A nanobody against plant dynein light chain

The starting design was a nanobody that rested all three of its CDR loops against a largely helical patch of its target, a dynein light chain from land plants.

Target sequence: MLEGKAVVRETDMPTLMQSHAMELAYKALDLHEVSDCRSIAHYIKQKFDEAYGPAWHCVVGKDFGSCITHFCGSFIFFHVEMMEFLIFKDGRESSESREEAIGVLQNGSLSD

Starting nanobody: QVQLVESGGGLVQAGGSLRLSCAASERTFSIFVMGWFRQAPGKEREFVAAILLEFGITDYADSVKGRFTISRDNNKNTISLQMNSLKPEDTAVYYCAARRGGPRDLSAESFDHWGQGTQVTVSS

Predicted complex (target, then binder):
């Protein structure tokens, strides 16, 4: 029931990879309780590592700030309803030419 | 070793349709993406269409968007390419291709496994 509900906030991924990230998010949300953000993130990261090689990172949550570095073509930030998904690749050990990127967050609430 | 077998090529008049098929020898978790490339005489092999097998996500070259449709058979290791509104410019040898992992791009260099090709000829 979540298919097609993803809204991309910012990305430099190729179109096919963007679609893959969104489908994985839908499936992860079907497989896990929405409060279990770690399992959701782990599922997506694991699938991306399998598909595109390590070392991908995934952050899932409702309200977070981020500042990240990523390889070109290896970044997406999108949401599905209330959930924000940040997926990026960085961190082969010889990344001296890394492009520095700041993750853009729309929902910077700090309330507990 | 993945083996790819194409079928369905042939001669067709402009404006006509053809359907190509490609069967892979194994497809479980070892093949991530399959697609079609083509090569006309004197030209480089070019991307036509691709499909991610798990989710059925597709991508197409601009020159074939709206005319060609790639699809998969959920219960078989087979993909198809439905080619409608064919033009003489579509004349080429069509190759099935596959990769075990996700490609960085849809260039021919990103694909690991290739069929022997099937000729498609569109007469004017």
């Amino acid at each position: 029931m979540l298919e097609g509900k993803a809204v991309v906030r910012e990305t430099d991924m190729p179109t096919l990879m963007q679609s893959h990230a969104m489908e994985l998010a839908y499936k992860a949300l079907d497989l896990h309780e929405v409060s279990d953000c770690r399992s959701i993130a782990h599922y997506i990261k694991q699938k991306f590592d399998e598909a595109y090689g390590p070392a991908w990172h995934c952050v899932v949550g409702k309200d977070f700030g981020s500042c990240i570095t990523h390889f070109c073509g290896s970044f997406i930030f999108f949401h599905v309803e209330m959930m924000e998904f940040l997926i990026f690749k960085d961190g082969r050990e010889s990344s001296e030419s890394r492009e520095e990127a700041i993750g853009v967050l729309q929902n910077g609430s700090l309330s507990d | 070793q993945v083996q790819l077998v194409e079928s369905g090529g042939g001669l067709v008049q402009a404006g006509g349709s053809l359907r190509l098929s490609c069967a892979a020898s194994e497809r479980t978790f070892s093949i991530f993406v399959m697609g079609w490339f083509r090569q006309a005489p004197g030209k480089e092999r070019e991307f036509v269409a691709a499909i991610l097998l798990e989710f059925g996500i597709t991508d197409y070259a601009d020159s074939v968007k709206g005319r060609f449709t790639i699809s998969r058979d959920n219960n078989k290791n087979t993909i198809s390419l439905q080619m409608n509104s064919l033009k003489p410019e579509d004349t080429a040898v069509y190759y099935c291709a596959a990769r075990r992992g996700g490609p960085r791009d849809l260039s021919a260099e990103s694909f690991d496994h290739w069929g022997q090709g099937t000729q498609v000829t569109v007469s004017s």

All structures and changes in binding came from computation, not experiment. Residues are numbered sequentially along each chain, not by an antibody scheme.

CDR2 supplied most of the initial packing: Leu52 lay against target Leu16 and His20, Phe55 covered target His20, Glu23 and Leu24, and Ile57 met target Leu16, Ser19, His20 and Glu23. In CDR1, Phe32 spanned target His20 and Ala51, while Gly102 in CDR3 formed a main-chain hydrogen bond with that same alanine.

The first variant combined p.Phe32Leu, p.Asp105Gly and p.Leu106Thr, and computed binding went up. The smaller Leu32 kept target Ala51 but let go of His20. In CDR3, Gly105 grazed target Pro14, and Thr106 gave up a faint contact with target Leu16. Binder Pro103 settled against target Leu16 and Tyr52, while binder Leu52 left Leu16. CDR3 may have been better seated, though no single mutation can be credited. All three entered the parent sequence.

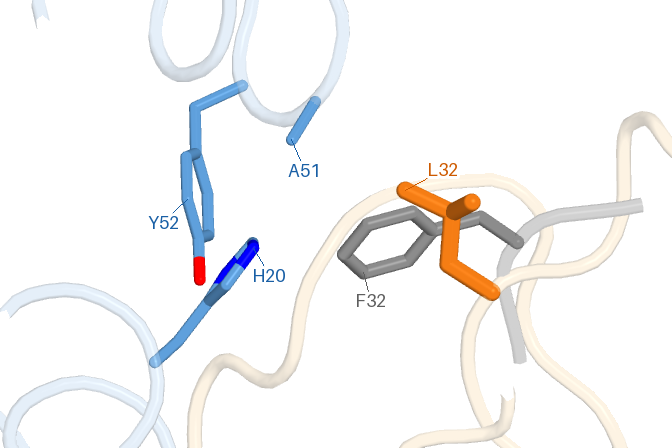
The p.Phe32Leu site, with the old side chain in gray, the new in orange, and target His20, Ala51 and Tyr52 in blue. Dashes in these pictures mark polar contacts in a single prediction; the text follows the consensus of the predictions, so the two can differ.

With p.Phe55Tyr and p.Gly105Glu, computed binding went down sharply. Phe55 had covered target His20, Glu23 and Leu24, and Gly105 had brushed target Pro14, but the variant could not be placed reliably. The added hydroxyl may have been hard to bury, or glutamate may have cost CDR3 a conformation open to glycine.

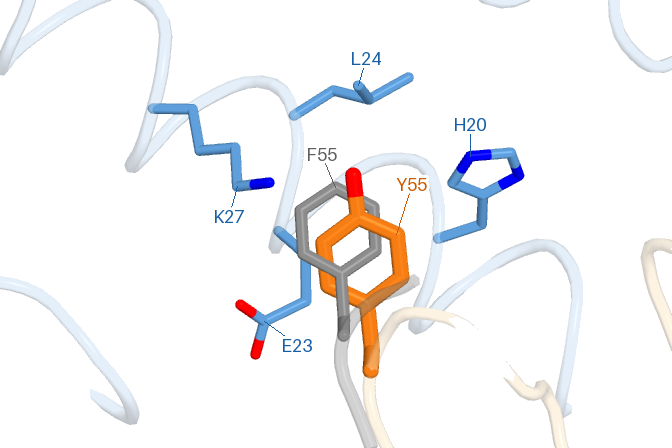
Mutation p.Phe55Tyr beside target His20, Glu23, Leu24 and Lys27.

Computed binding fell steeply with p.Leu52Thr and p.Arg104Met. Leu52 had rested on target His20 and Arg104 on target Met17, and no dependable complex emerged without them. Threonine offers less nonpolar surface and methionine drops a charge, but their effects could not be separated.

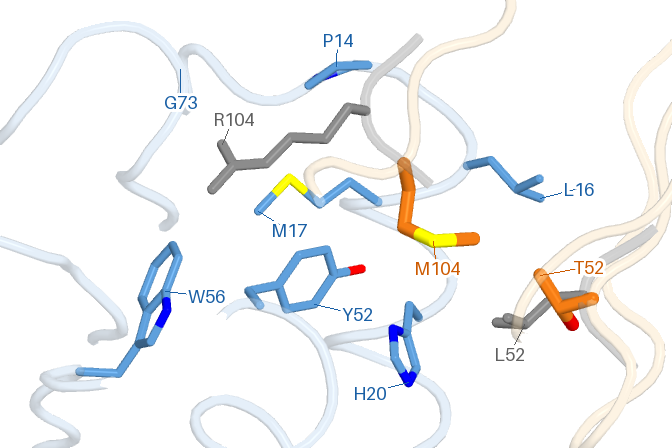
Mutations p.Leu52Thr and p.Arg104Met overlaid on the parent pose, near target Leu16, Met17, His20 and Tyr52.

Next came p.Thr58Ile, p.Gly102Val and p.Arg104Lys, which sent computed binding far down. In the parent, Thr58 had skimmed target Leu16, Gly102 had bonded to target Ala51 and Arg104 had met target Met17. The new arrangement was uncertain, but a branched valine could plausibly have distorted the backbone needed for that hydrogen bond.

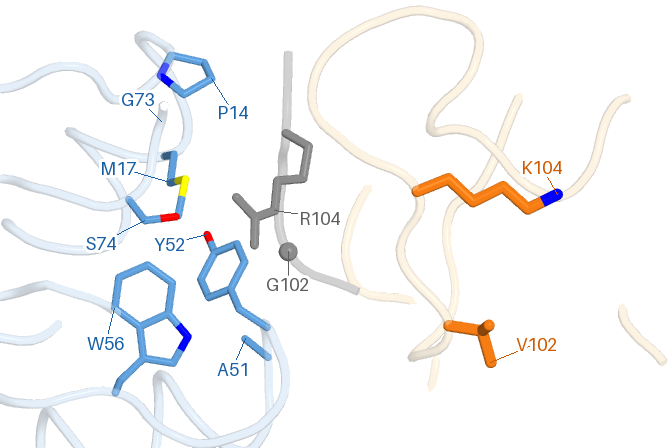
Mutations p.Gly102Val and p.Arg104Lys overlaid on the parent pose, near target Met17, Ala51 and Tyr52.

Combining p.Phe55Asp, p.Asp59Asn and p.Arg104Tyr brought a large drop in computed binding. The model gave no trustworthy placement. Aspartate would have replaced a packing ring with a negative charge beside target Glu23, a likely penalty, although the mutations also altered a light contact with target Thr15 and Leu16 at position 59 and the packing against target Met17 at 104.

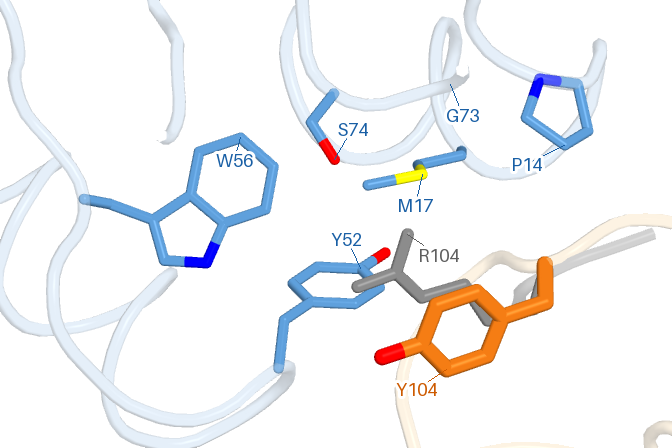
Mutation p.Arg104Tyr overlaid on the parent pose, near target Pro14, Met17 and Tyr52.

For p.Phe55Tyr, p.Asp59Ile and p.Arg104Lys, computed binding again went down a long way. The same three contact sites were involved, and the binding mode was unresolved. Tyrosine at 55 had now appeared in two poor variants, which cast suspicion on it without isolating it.

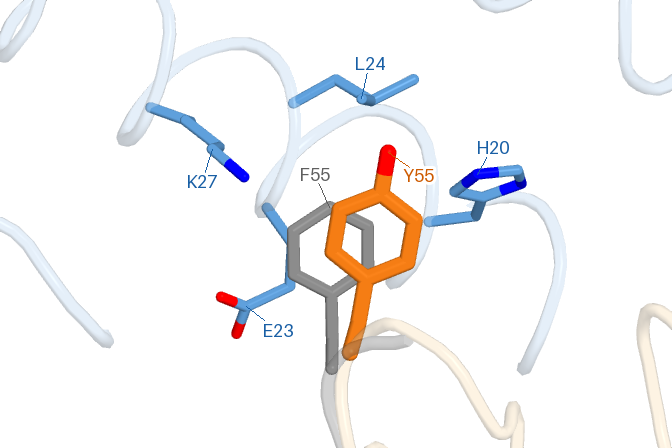
Mutation p.Phe55Tyr overlaid on the parent pose, beside target His20, Glu23, Leu24 and Lys27.

On its own, p.Phe55Val drove computed binding sharply down. The nanobody no longer docked convincingly, and here one position was responsible. Valine was probably too short to span target His20, Glu23 and Leu24 as the phenyl ring had.

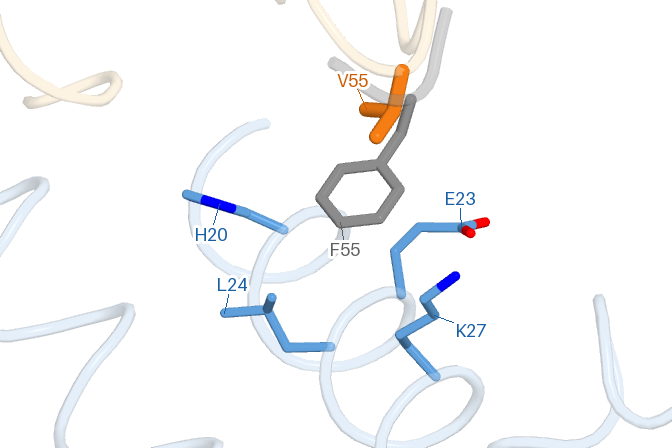
Mutation p.Phe55Val beside target His20, Glu23, Leu24 and Lys27.

A variant carrying p.Leu52Phe, p.Phe55Leu and p.Arg104Pro showed much lower computed binding. Its contacts could not be read with confidence. Two side chains that had shared target His20 changed shape at once, and proline replaced the arginine at target Met17, so either CDR2 or CDR3 could have been at fault.

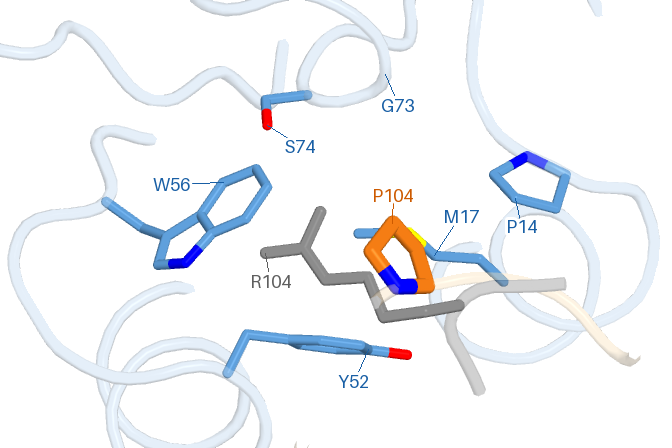
Mutation p.Arg104Pro overlaid on the parent pose, near target Pro14, Met17 and Tyr52.

Computed binding dropped heavily with p.Arg99Ala and p.Arg104Tyr. Position 99 had no lasting contact before or after, while position 104 traded target Met17 for Tyr52. Binder Leu32, Val33 and Ile57 gained packing, but the Gly102 hydrogen bond disappeared, as did Pro103's contact with target Leu16 and a salt bridge from binder Glu54 to target Lys27. The extra packing apparently could not compensate for a disturbed CDR3.

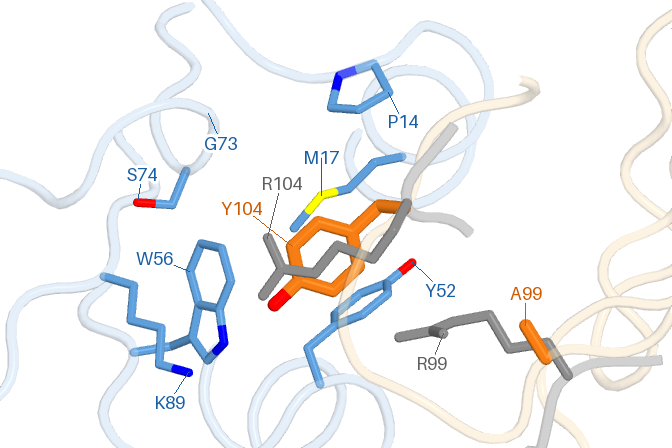
Mutations p.Arg99Ala and p.Arg104Tyr, with target Pro14, Met17, Tyr52 and Trp56.

With p.Ile57Leu, p.Pro103Arg and p.Arg104Ala, computed binding went down. The nanobody shifted, and position 57 exchanged target Leu16 for His20. Arg103 only grazed target Ala51, Tyr52 and Gly53, though Ala104 made a main-chain hydrogen bond to that tyrosine. Binder Leu32 reached target Tyr52, binder Val33 and Leu52 reached target Leu16, and the Glu54 salt bridge broke. Losing the proline may have outweighed the gains.

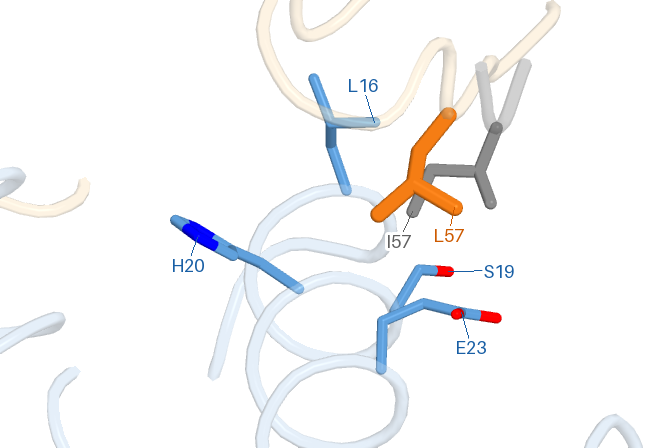
Mutation p.Ile57Leu beside target Leu16, Ser19, His20 and Glu23.

The pair p.Pro103Ala and p.Arg104Pro took computed binding far down. Pro104 kept the contact with target Met17, but Ala103 lost target Leu16 and scarcely reached Tyr52. Moving the proline along by one residue seemingly preserved too little of the loop's shape and packing.

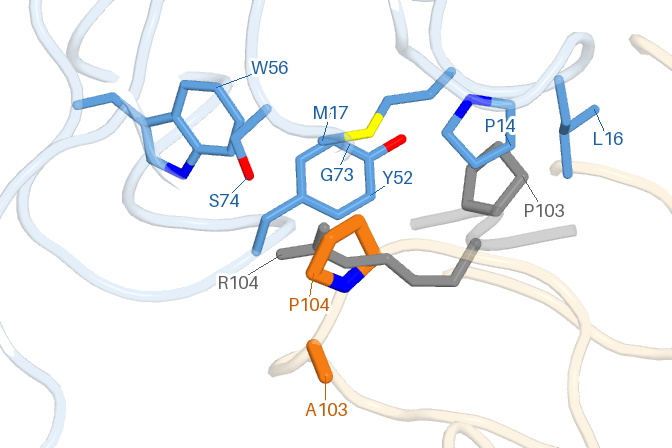
Mutations p.Pro103Ala and p.Arg104Pro, with target Leu16, Met17 and Tyr52.

A steep fall in computed binding followed p.Phe55Leu, p.Pro103Ser and p.Arg104Gln. No reliable geometry remained to inspect. The variant gave up both the phenyl ring at target His20 and the proline at target Leu16 and Tyr52, besides changing the residue at target Met17, so it probably weakened two loops together.

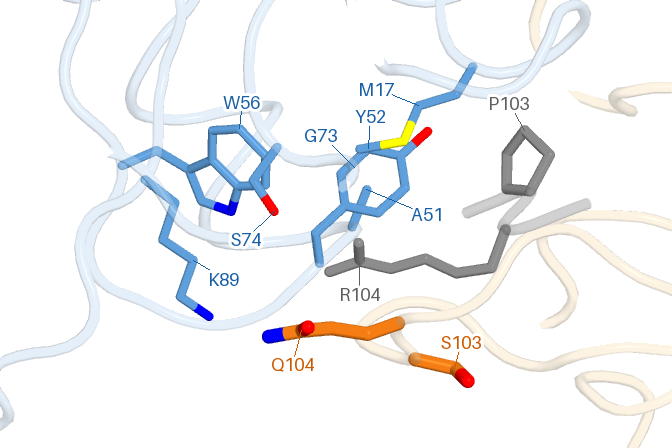
Mutations p.Pro103Ser and p.Arg104Gln overlaid on the parent pose, near target Met17, Ala51 and Tyr52.

The single mutation p.Pro103Arg lowered computed binding greatly. It left the docking uncertain and showed that this position mattered in itself. A long, charged side chain presumably replaced neither proline's compact fit against target Leu16 and Tyr52 nor its restraint on the backbone beside binder Gly102.

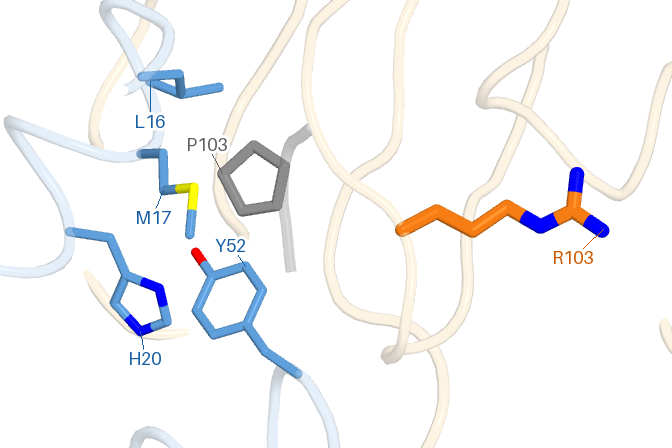
Mutation p.Pro103Arg overlaid on the parent pose, near target Leu16, Met17, His20 and Tyr52.

With p.Ile57Leu and p.Gly101Arg, computed binding went up. The nanobody moved, with Leu57 keeping target Ser19 and Glu23 but releasing Leu16, which binder Val33 and Leu52 now covered. Binder Leu32 gained target Tyr52. Arg101 lightly touched target Glu50 as well as Ala51, perhaps adding some charge attraction. The gain came despite loss of the Glu54 salt bridge and of Pro103's packing against target Leu16 and Tyr52. Similar repacking had accompanied Leu57 earlier in a poorer variant, so these contacts alone did not explain it. Both mutations joined the parent sequence.

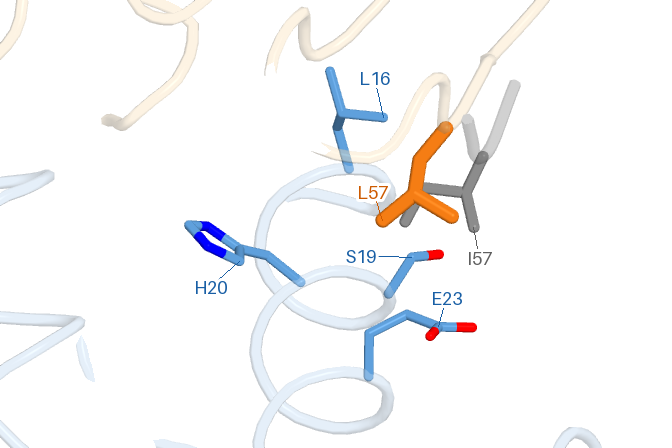
Mutation p.Ile57Leu with target Leu16, Ser19, His20 and Glu23.

Computed binding went down with p.Leu32Ile, p.Thr58Leu and p.Arg99Thr. In a shifted complex, Ile32 lost the packing against target Ala51 and Tyr52, Thr99 lost fainter contacts with the same pair, and position 58 still only skimmed target Leu16. Binder Val33 left Leu16, although Pro103 regained its earlier packing and Arg104 hydrogen-bonded to the backbone of target Tyr52. Branching close to the main chain may have suited position 32 poorly.

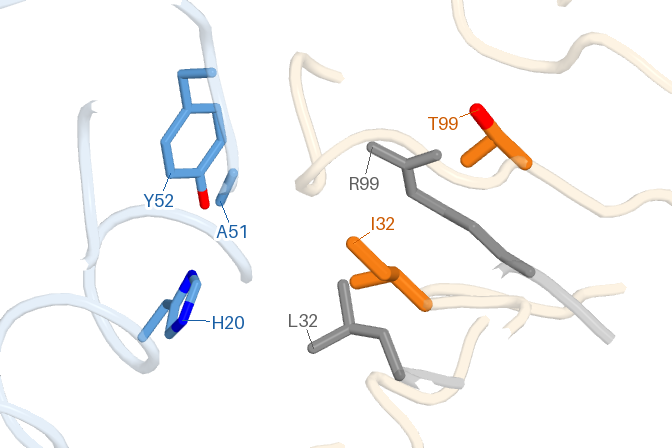
Mutations p.Leu32Ile and p.Arg99Thr, with target His20, Ala51 and Tyr52.

Introducing p.Ala50Met and p.Thr58Trp pushed computed binding far down. Both original CDR2 residues had just reached target Leu16, and the variant had no well-defined position on the target. Crowding by one or both larger side chains was a plausible cause.

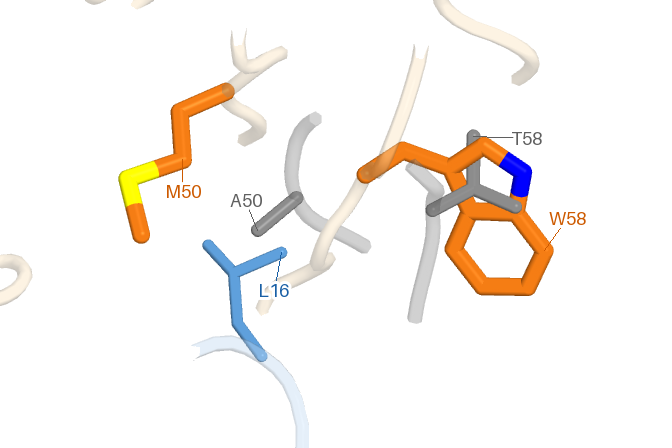
Mutations p.Ala50Met and p.Thr58Trp beside target Leu16.

When p.Arg104Ala was made alone, computed binding went up. In the current parent, Arg104 merely brushed target Tyr52, and alanine made no persistent contact, so the contacts did not explain the improvement. Shedding a flexible, charged side chain with little to do may have helped. The mutation was kept in the parent sequence.

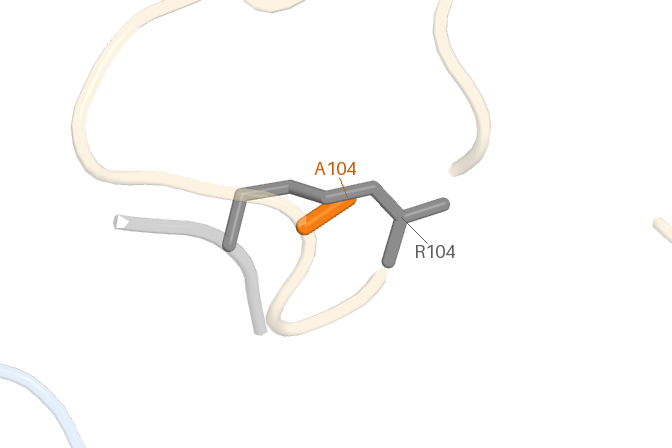
Mutation p.Arg104Ala, with no target residue near enough to be drawn.

Together, p.Phe55Ala, p.Gly105Val and p.Ser107His brought computed binding down. Ala55 lost the ring's whole footprint, by now target His20, Glu23, Leu24 and Lys27. Val105 lost a glancing contact with target Tyr52, His107 did not keep serine's packing against target Pro14, and binder Pro103 left target Gly53. Binder Leu57 picked up target His20, apparently too little to offset losses in both loops.

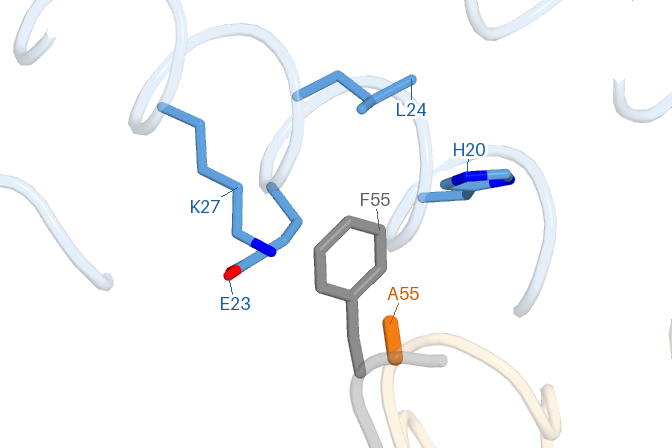
Mutation p.Phe55Ala beside target His20, Glu23, Leu24 and Lys27.

Computed binding fell sharply with p.Leu32Val, p.Thr58Asn and p.Asp59Tyr. Leu32 had lain against target Ala51 and Tyr52, Thr58 near target Leu16 and Asp59 against target Thr15, but no credible complex was found for the variant. Valine may have lacked the reach, or tyrosine may have been too bulky.

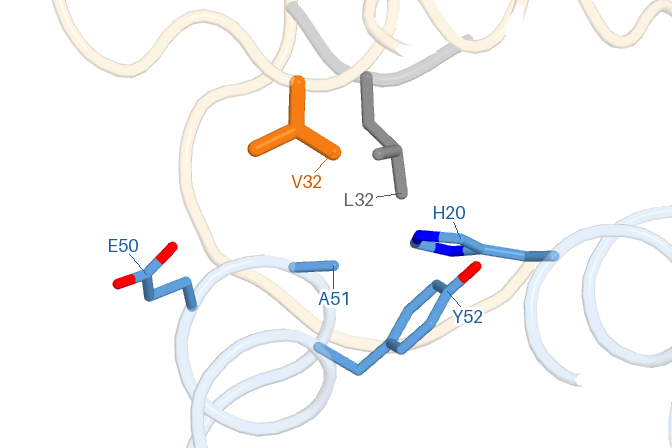
Mutation p.Leu32Val beside target His20, Glu50, Ala51 and Tyr52.

The best design overall carried p.Phe32Leu, p.Ile57Leu, p.Gly101Arg, p.Arg104Ala, p.Asp105Gly and p.Leu106Thr. Its computed binding was far above that of the starting nanobody, and its interface was predicted with confidence.

Final nanobody: QVQLVESGGGLVQAGGSLRLSCAASERTFSILVMGWFRQAPGKEREFVAAILLEFGLTDYADSVKGRFTISRDNNKNTISLQMNSLKPEDTAVYYCAARRRGPAGTSAESFDHWGQGTQVTVSS

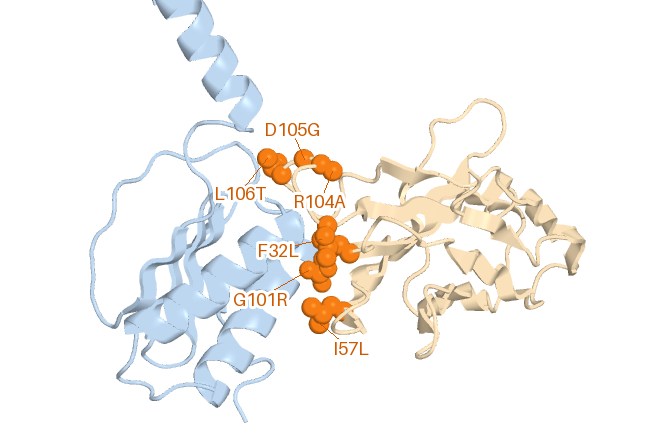
The final complex, with the target in pale blue, the nanobody in pale orange and side chains that differ from the start as orange spheres.

The predictions favored a largely nonpolar cover over the target helix running through Leu16, His20 and Lys27. On the binder, that meant phenylalanine at 55 across target His20, Glu23, Leu24 and Lys27, leucine at 57 against target Ser19 and Glu23, and the aliphatic Val33 and Leu52 around target Leu16. The neighboring patch was best served by leucine at 32 against target Ala51 and Tyr52, glycine at 102 for the main-chain hydrogen bond, proline at 103 against target Gly53, and a small alanine at 104. At the rim, binder Asp59 met target Thr15, binder Ser107 and Glu109 met target Pro14, and binder Ala108 met target Leu16.

The clearest things to avoid in the binder were valine at 55 and arginine at 103, each tested alone. Combined mutations argued less directly against other replacements at those positions, beta-branched residues at 32 or 102, and added bulk at 50, 58 or 59. The salt bridge to target Lys27 proved dispensable, suggesting that the predictions favored well-fitted packing and a preserved CDR3 backbone contact over that charge pair.